Client: The target is a Clostridium protein of the WXG100 family, associated with type VII secretion, and our binder is a nanobody.

Target sequence: MDFKLDIGELTNTINEYENIIKTLEEEKENINKTIAELTEAGWSGEAKDKFMEKHIKNQEFYTNLIEDIKYTKNALENEEKPRAVRLKKQSEDFVKGAKYSKHCRFYICFDDLHNESCIS

Starting nanobody: QVQLVESGGGSVQAGGSLRLSCAASGRLFFAFVMAWFRQAPGKERENVAVIRPSGKKTYYAESVKGRFTISRDNAKNTVYLQMNSLKPEDTAVYYCAAGDPFLFRLWDPESYEYWGQGTQVTVSS

Folding the sequences together gives this model.
Amino acid sequence: MDFKLDIGELTNTINEYENIIKTLEEEKENINKTIAELTEAGWSGEAKDKFMEKHIKNQEFYTNLIEDIKYTKNALENEEKPRAVRLKKQSEDFVKGAKYSKHCRFYICFDDLHNESCIS
Amino acid sequence: QVQLVESGGGSVQAGGSLRLSCAASGRLFFAFVMAWFRQAPGKERENVAVIRPSGKKTYYAESVKGRFTISRDNAKNTVYLQMNSLKPEDTAVYYCAAGDPFLFRLWDPESYEYWGQGTQVTVSS
């Protein structure tokens, strides 16, 4: 029996995803809040219009990334972790010593308002 | 680690159809952005289509929009490219690629960490 998942590693990955989601949602909101404050203070004109075009693309990037991470977190939480729990129980009833590794990789890519950049 | 194997390539007359499949290994397939790229002789590798992890968001190169459909089956660890109304200019080696959502230059080959070996598609006039 091939027992490749570490329940502890899956749990940690799910928690890390939750923290990343919160961080990305906060950053997305903070940028919008700053724009609203500048607009209230009178920021306007062609330079603002050009900034807003790039900002819309940047907001779309955050939205897509958050949705992808949420989808992955839900799949880990609702499918992979329960499967690992069942397999561990079978292994403990039959064979011990199974090991597995986490395959989650996080690289943060952030658009510098013109294009994209990656942080690993 | 992720390994990708393409299949379904071949020769077809203009106006015909082919369906490419890409079988992926690894338990975290559902977490990857998946894409099809193609490379014709003497040309740079170009993005054809992209599909995000949930399968609900897809993107297409303008040259294939309306003719090609990318889809994925996360239960089977497989991504597909349905190619309809094929033209001679679609002749190329087609590659399956996988990338982390954080590497978000979806059209750029350098954003994708894992690649298949490619499958040849030849469209004759």

Where is the site?

Consultant: Along a helical face, where the target's hydrophobic Phe61, Leu65, Ile69 and Leu76 lie beside acidic Glu67, Asp68 and Glu80. All structures and binding outcomes here are computed predictions, not measurements. Numbering is sequential along each chain, without an antibody scheme. Each variant is built on and compared with the reference, the best design so far.

Client: Binder Arg27 pairs with target Glu80 beside Arg83, while our Tyr59 hydrogen-bonds to Asn64 and our Phe102 covers Leu65 and Ile69. Should R27K+Y59H+F102L be considered a downgrade?

Consultant: Yes, a predicted downgrade. The pose shifts, our Lys27 and His59 have no lasting contacts, and our Leu102 keeps only target Leu65. The lost salt bridge and reduced hydrophobic cover may both matter.

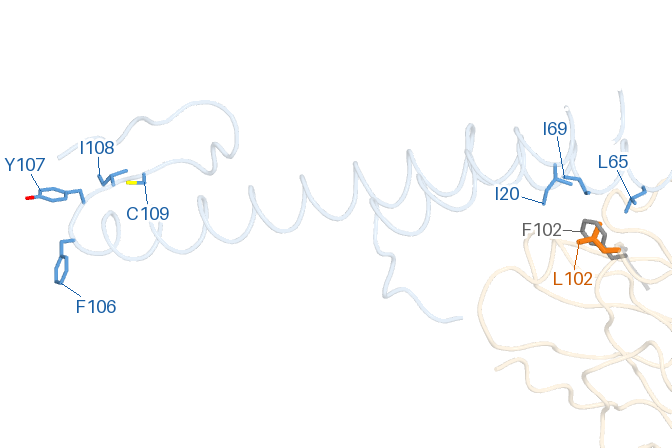
F102L near target Leu65 and Ile69, with the old side chain gray, the new one orange and target residues blue. Each close-up shows one of several predicted models, with close polar atoms joined by dashes; the description keeps to bonds found in a majority of the models.

Client: Our Pro53 rests against target Asp68 and Tyr71, our Tyr59 bonds to Asn64, and our Asp100 has no stable partner. What's the effect of P53M+Y59S+D100W?

Consultant: Negative, and strongly so in the prediction. No reliable binding arrangement emerges. Losing proline's rigidity or adding bulk could be responsible.

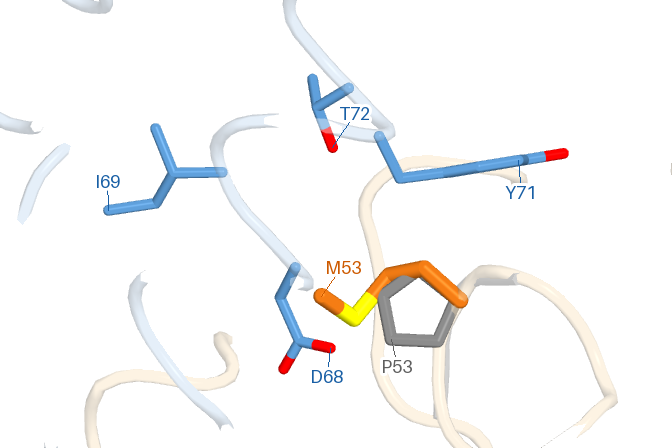
P53M overlaid on the reference pose, near target Asp68, Ile69, Tyr71 and Thr72.

Client: Our Ala31 touches target Thr72, while our Phe32 and Leu103 make no lasting contact. Tighter or looser after A31N+F32V+L103D?

Consultant: Much looser, as modelled, with the nanobody's placement uncertain. Asparagine may not fit where alanine sits, though the changes cannot be separated.

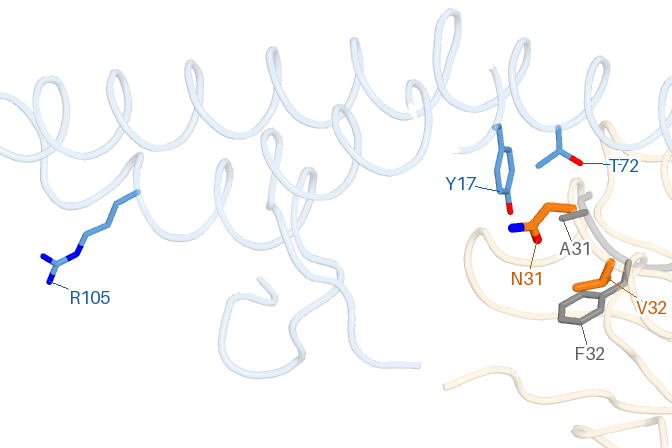
A31N+F32V with target Tyr17, Thr72 and Arg105.

Client: Our Phe30 lies across target Thr72, Ala75, Leu76 and Glu80, our Pro53 meets Asp68 and Tyr71, and our Tyr114 lacks a partner. If we introduce F30Y+P53F+Y114I, should we expect improvement?

Consultant: No, expect a steep decline, with no dependable pose. An added hydroxyl and a large ring may crowd two packed positions.

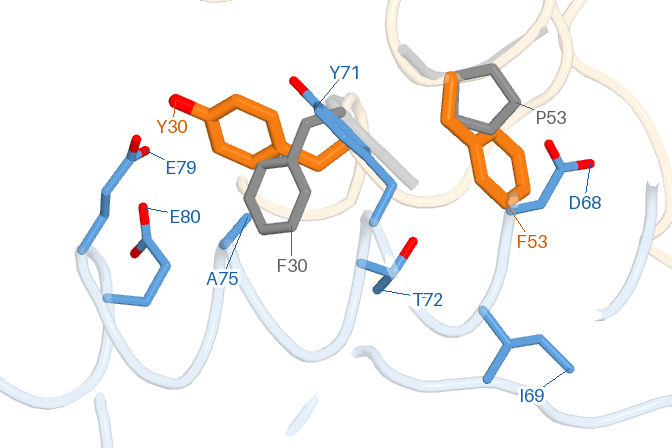
F30Y+P53F overlaid on the reference pose, near target Asp68, Tyr71, Thr72, Ala75 and Glu80.

Client: Our Phe32, Asp100 and Tyr114 have no persistent target contacts. Would F32G+D100Y+Y114F count as a downgrade?

Consultant: Yes, a large predicted downgrade, leaving the complex poorly defined. Direct contacts don't explain it. Perhaps our Phe32 supports the loops in a way glycine cannot.

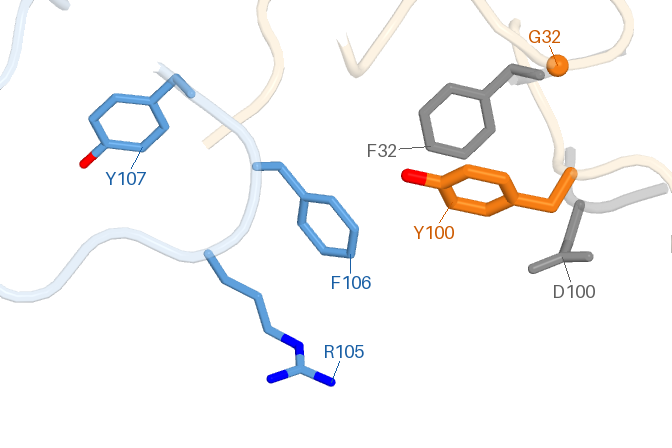
F32G+D100Y with target Arg105, Phe106 and Tyr107.

Client: Our Leu28, in CDR1, only grazes target Leu76. What does L28F do to binding?

Consultant: Positive, by prediction. Our Phe28 packs against target Leu10 and Leu76, so the larger ring probably fills a hydrophobic patch that leucine scarcely reaches. The pose also shifts, and our Arg27 no longer sits near the like charge of target Arg83. This becomes the reference.

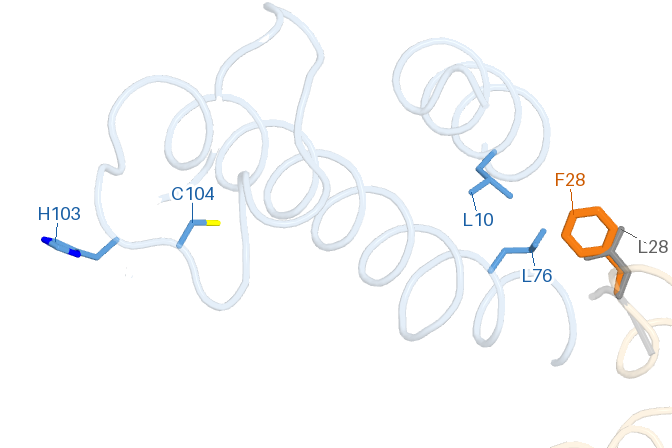
L28F with target Leu10 and Leu76.

Client: Our Arg52 lies against target Asn64 and forms a salt bridge with Asp68. Our Leu103 brushes target Phe61, and our Phe104 rests on it. Tighter or looser after R52Q+L103V+F104V?

Consultant: Far looser in the prediction, with no trustworthy placement. Removing a charge pair and an aromatic contact together is the likely cost.

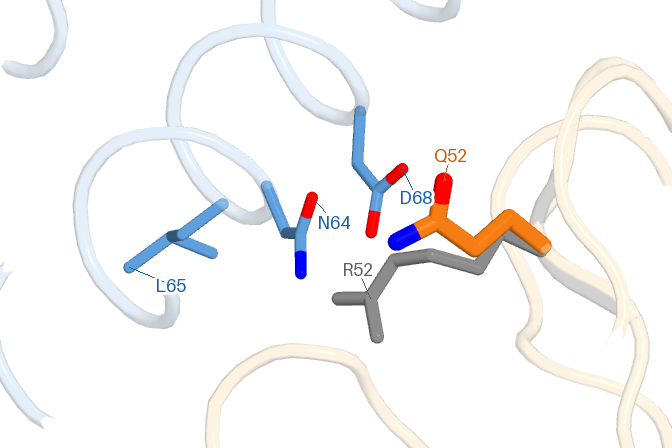
R52Q overlaid on the reference pose, near target Asn64, Leu65 and Asp68.

Client: Our Lys56, in CDR2, has no regular target partner. Should we expect K56R to improve the binder?

Consultant: No, expect no meaningful change. Arginine keeps the charge and finds no partner either, which presumably explains it. The reference stays.

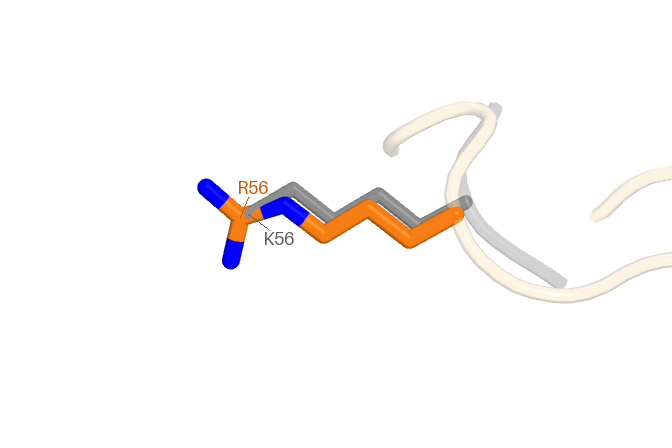
K56R, with no target residue close enough to draw.

Client: Our Val33 skims target Asp68, our Leu103 skims Phe61, and our Trp107 holds no contact. Is V33I+L103S+W107D a downgrade from the reference?

Consultant: No, a predicted upgrade, and all three changes carry forward. Our Ile33 and Ser103 keep the same faint contacts and our Asp107 gains none, so the contacts leave this gain unexplained.

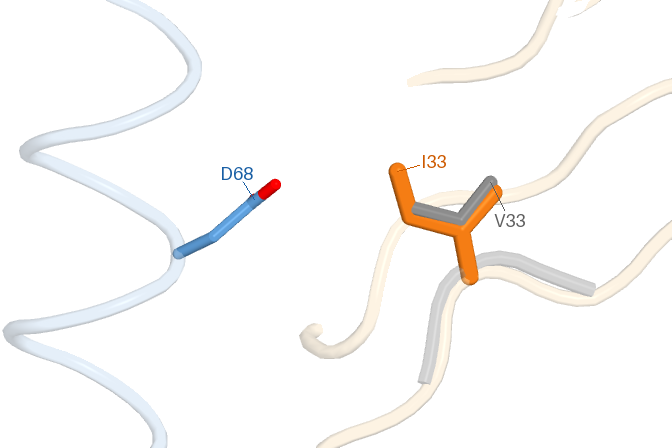
V33I with target Asp68.

Client: Our Phe30 still covers the patch around target Ala75, our Pro53 meets Asp68 and Tyr71, and our Tyr59 bonds to Asn64. What's the effect of F30Y+P53D+Y59A?

Consultant: Sharply negative, as computed, without a credible pose. Aspartate beside target Asp68 could be repelled, although F30Y also recurs from an earlier poor variant.

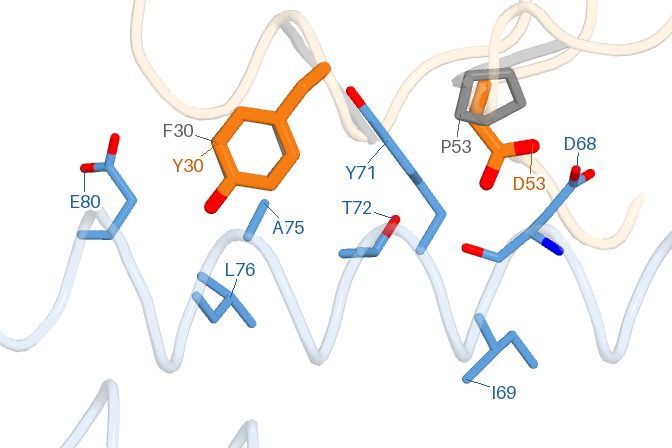
F30Y+P53D overlaid on the reference pose, near target Asp68, Tyr71, Thr72, Ala75 and Leu76.

Client: In CDR3, our Phe104 sits against target Phe61, while our Asp100 and Asp108 lack stable contacts. Tighter or looser after D100S+F104Y+D108R?

Consultant: Tighter, the prediction says, making this the reference. Our Tyr104 keeps the ring contact and adds a hydrogen bond to target Asn58. Our Ser100 and Arg108 find no partners, but their more positive net charge may suit this acidic face. No single change can take the credit.

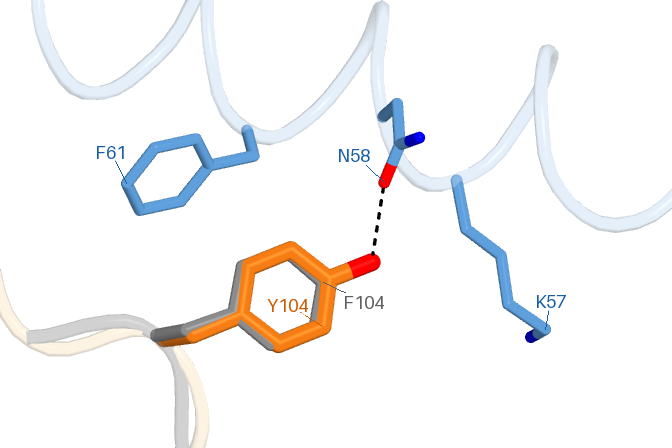
F104Y with target Lys57, Asn58 and Phe61.

Client: Our Phe28 nestles against target Leu10 and Leu76. If we introduce F28W, should the binder improve?

Consultant: No, expect a decline. Tryptophan keeps target Leu76 but trades Leu10 for Thr13, and our Arg27 loses its salt bridge to Glu80. The patch seems sized for phenylalanine, with leucine too small and tryptophan too large.

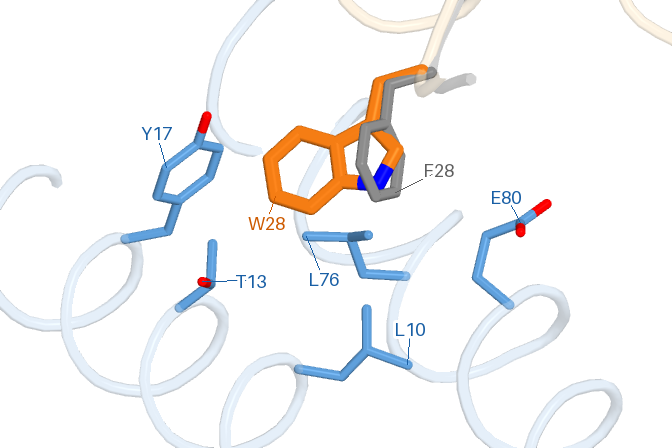
F28W with target Leu10, Thr13, Leu76 and Glu80.

Client: Our Pro53 touches target Asp68 and Tyr71, our Pro101 touches Asp68, and our Lys57 bonds to Asn64 and pairs with Glu67. Should we consider P53L+K57V+P101I a downgrade?

Consultant: Yes, a modelled downgrade. Our Leu53 keeps its neighbours and our Ile101 adds target Leu65 and Ile69. But our Val57 hardly reaches Asn64, and our Ala31 leaves Thr72. Extra packing apparently fails to repay the lost polar bonds or proline stiffness.

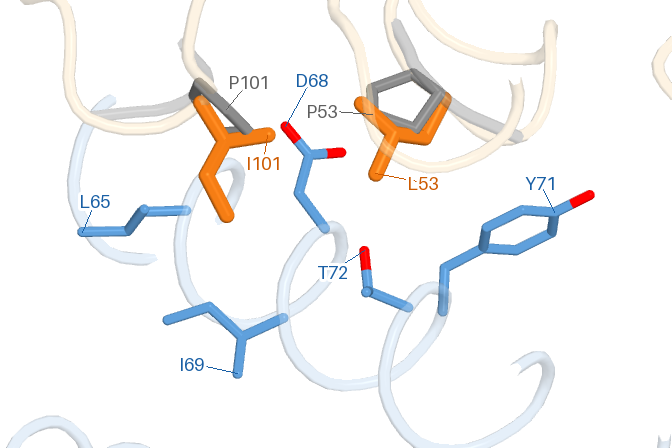
P53L+P101I with target Leu65, Asp68, Ile69, Tyr71 and Thr72.

Client: Our Arg52 engages target Asn64 and Asp68, our Phe102 covers Leu65 and Ile69, and our Ser103 grazes Phe61. What's the effect of R52Y+F102Y+S103G?

Consultant: Negative, heavily so in the prediction, and no convincing complex forms. Plausible causes include losing the salt bridge to target Asp68, putting a hydroxyl on a hydrophobic surface, and loosening CDR3 with glycine.

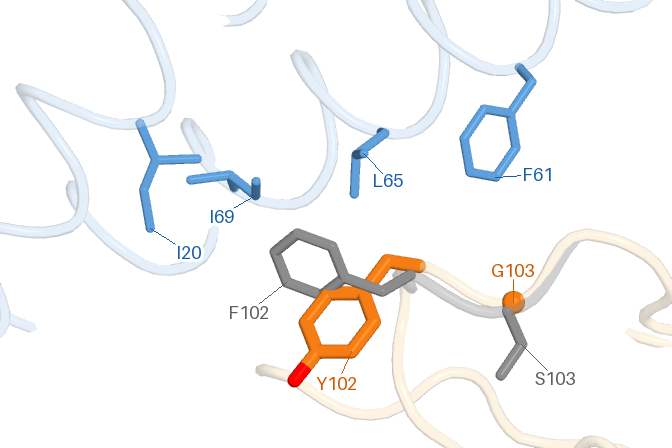
F102Y+S103G overlaid on the reference pose, near target Ile20, Phe61, Leu65 and Ile69.

Client: Our Phe30 spans target Thr72, Ala75, Leu76 and Glu80. Tighter or looser after F30N alone?

Consultant: Much looser, as predicted. Asparagine merely brushes target Tyr71, Thr72 and Ala75. Because this change stands alone, it strongly suggests that the ring is an anchor a small polar side chain cannot replace.

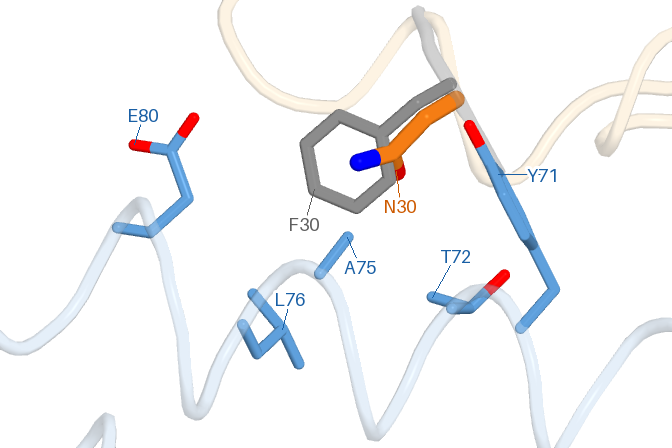
F30N with target Tyr71, Thr72, Ala75, Leu76 and Glu80.

Client: Our Ser54, in CDR2, lies against target Tyr71. Should we expect improvement from S54R?

Consultant: No, expect a decline. Arginine keeps target Tyr71 and even adds a salt bridge to Glu67, so the contacts don't account for it. It might compete with our Lys57, which already pairs with that glutamate.

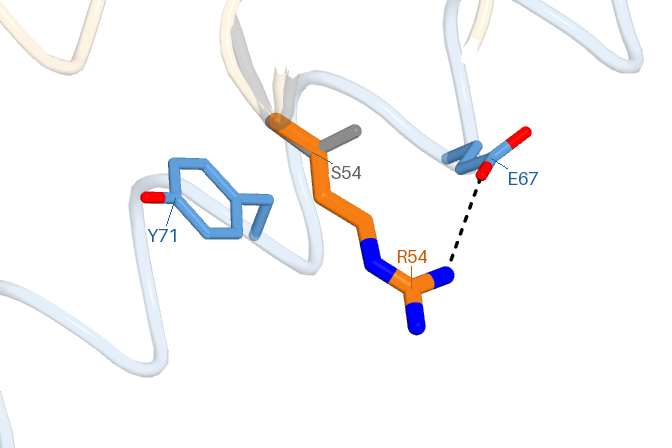
S54R with target Glu67 and Tyr71.

Client: Our Tyr59 hydrogen-bonds to target Asn64. We would like to know whether Y59K is a downgrade.

Consultant: No, essentially a lateral move in the prediction. Lysine makes no lasting contact, suggesting that this hydrogen bond contributes little. The reference keeps tyrosine.

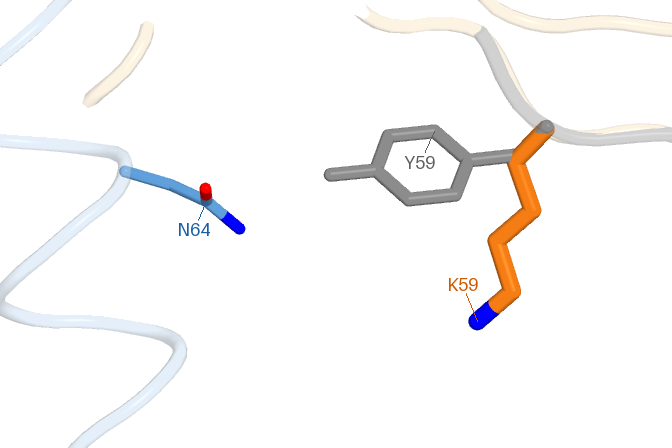
Y59K with target Asn64.

Client: Which design comes out best overall?

Consultant: The one carrying L28F+V33I+D100S+L103S+F104Y+W107D+D108R. It is predicted to be far better than the start, with a confidently modelled interface.

Its sequence: QVQLVESGGGSVQAGGSLRLSCAASGRFFFAFIMAWFRQAPGKERENVAVIRPSGKKTYYAESVKGRFTISRDNAKNTVYLQMNSLKPEDTAVYYCAAGSPFSYRLDRPESYEYWGQGTQVTVSS

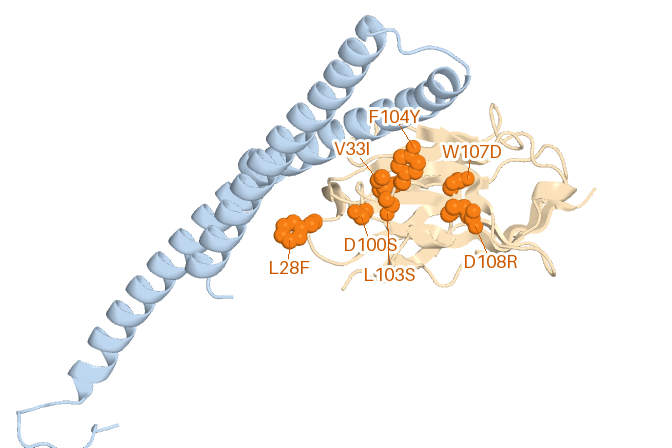
The final complex, with the target pale blue, the binder pale orange and side chains that differ from the start as orange spheres.

Client: What does this target want from a binder?

Consultant: The predictions favor well-fitted aromatic rings on its hydrophobic patches. In CDR1, that means our Phe28 on target Leu10 and Leu76, and our Phe30 around Thr72 and Ala75, both supported by single changes. In CDR3, our Phe102 covers target Leu65 and Ile69, while our Tyr104 meets Phe61 and Asn58, though that evidence comes from combined changes.

They also appear to favor positive partners for the target's acids: our Arg27 with Asp6 and Glu80, our Arg52 with Asp68, and our Lys57 with Glu67. Binder positions 56 and 59 show some tolerance.

They argue against a small polar residue at binder position 30, tryptophan at 28 and arginine at 54. Every variant replacing our Pro53 also fares worse, though always alongside other changes, so the predictions favor keeping that compact, rigid residue against target Asp68 and Tyr71.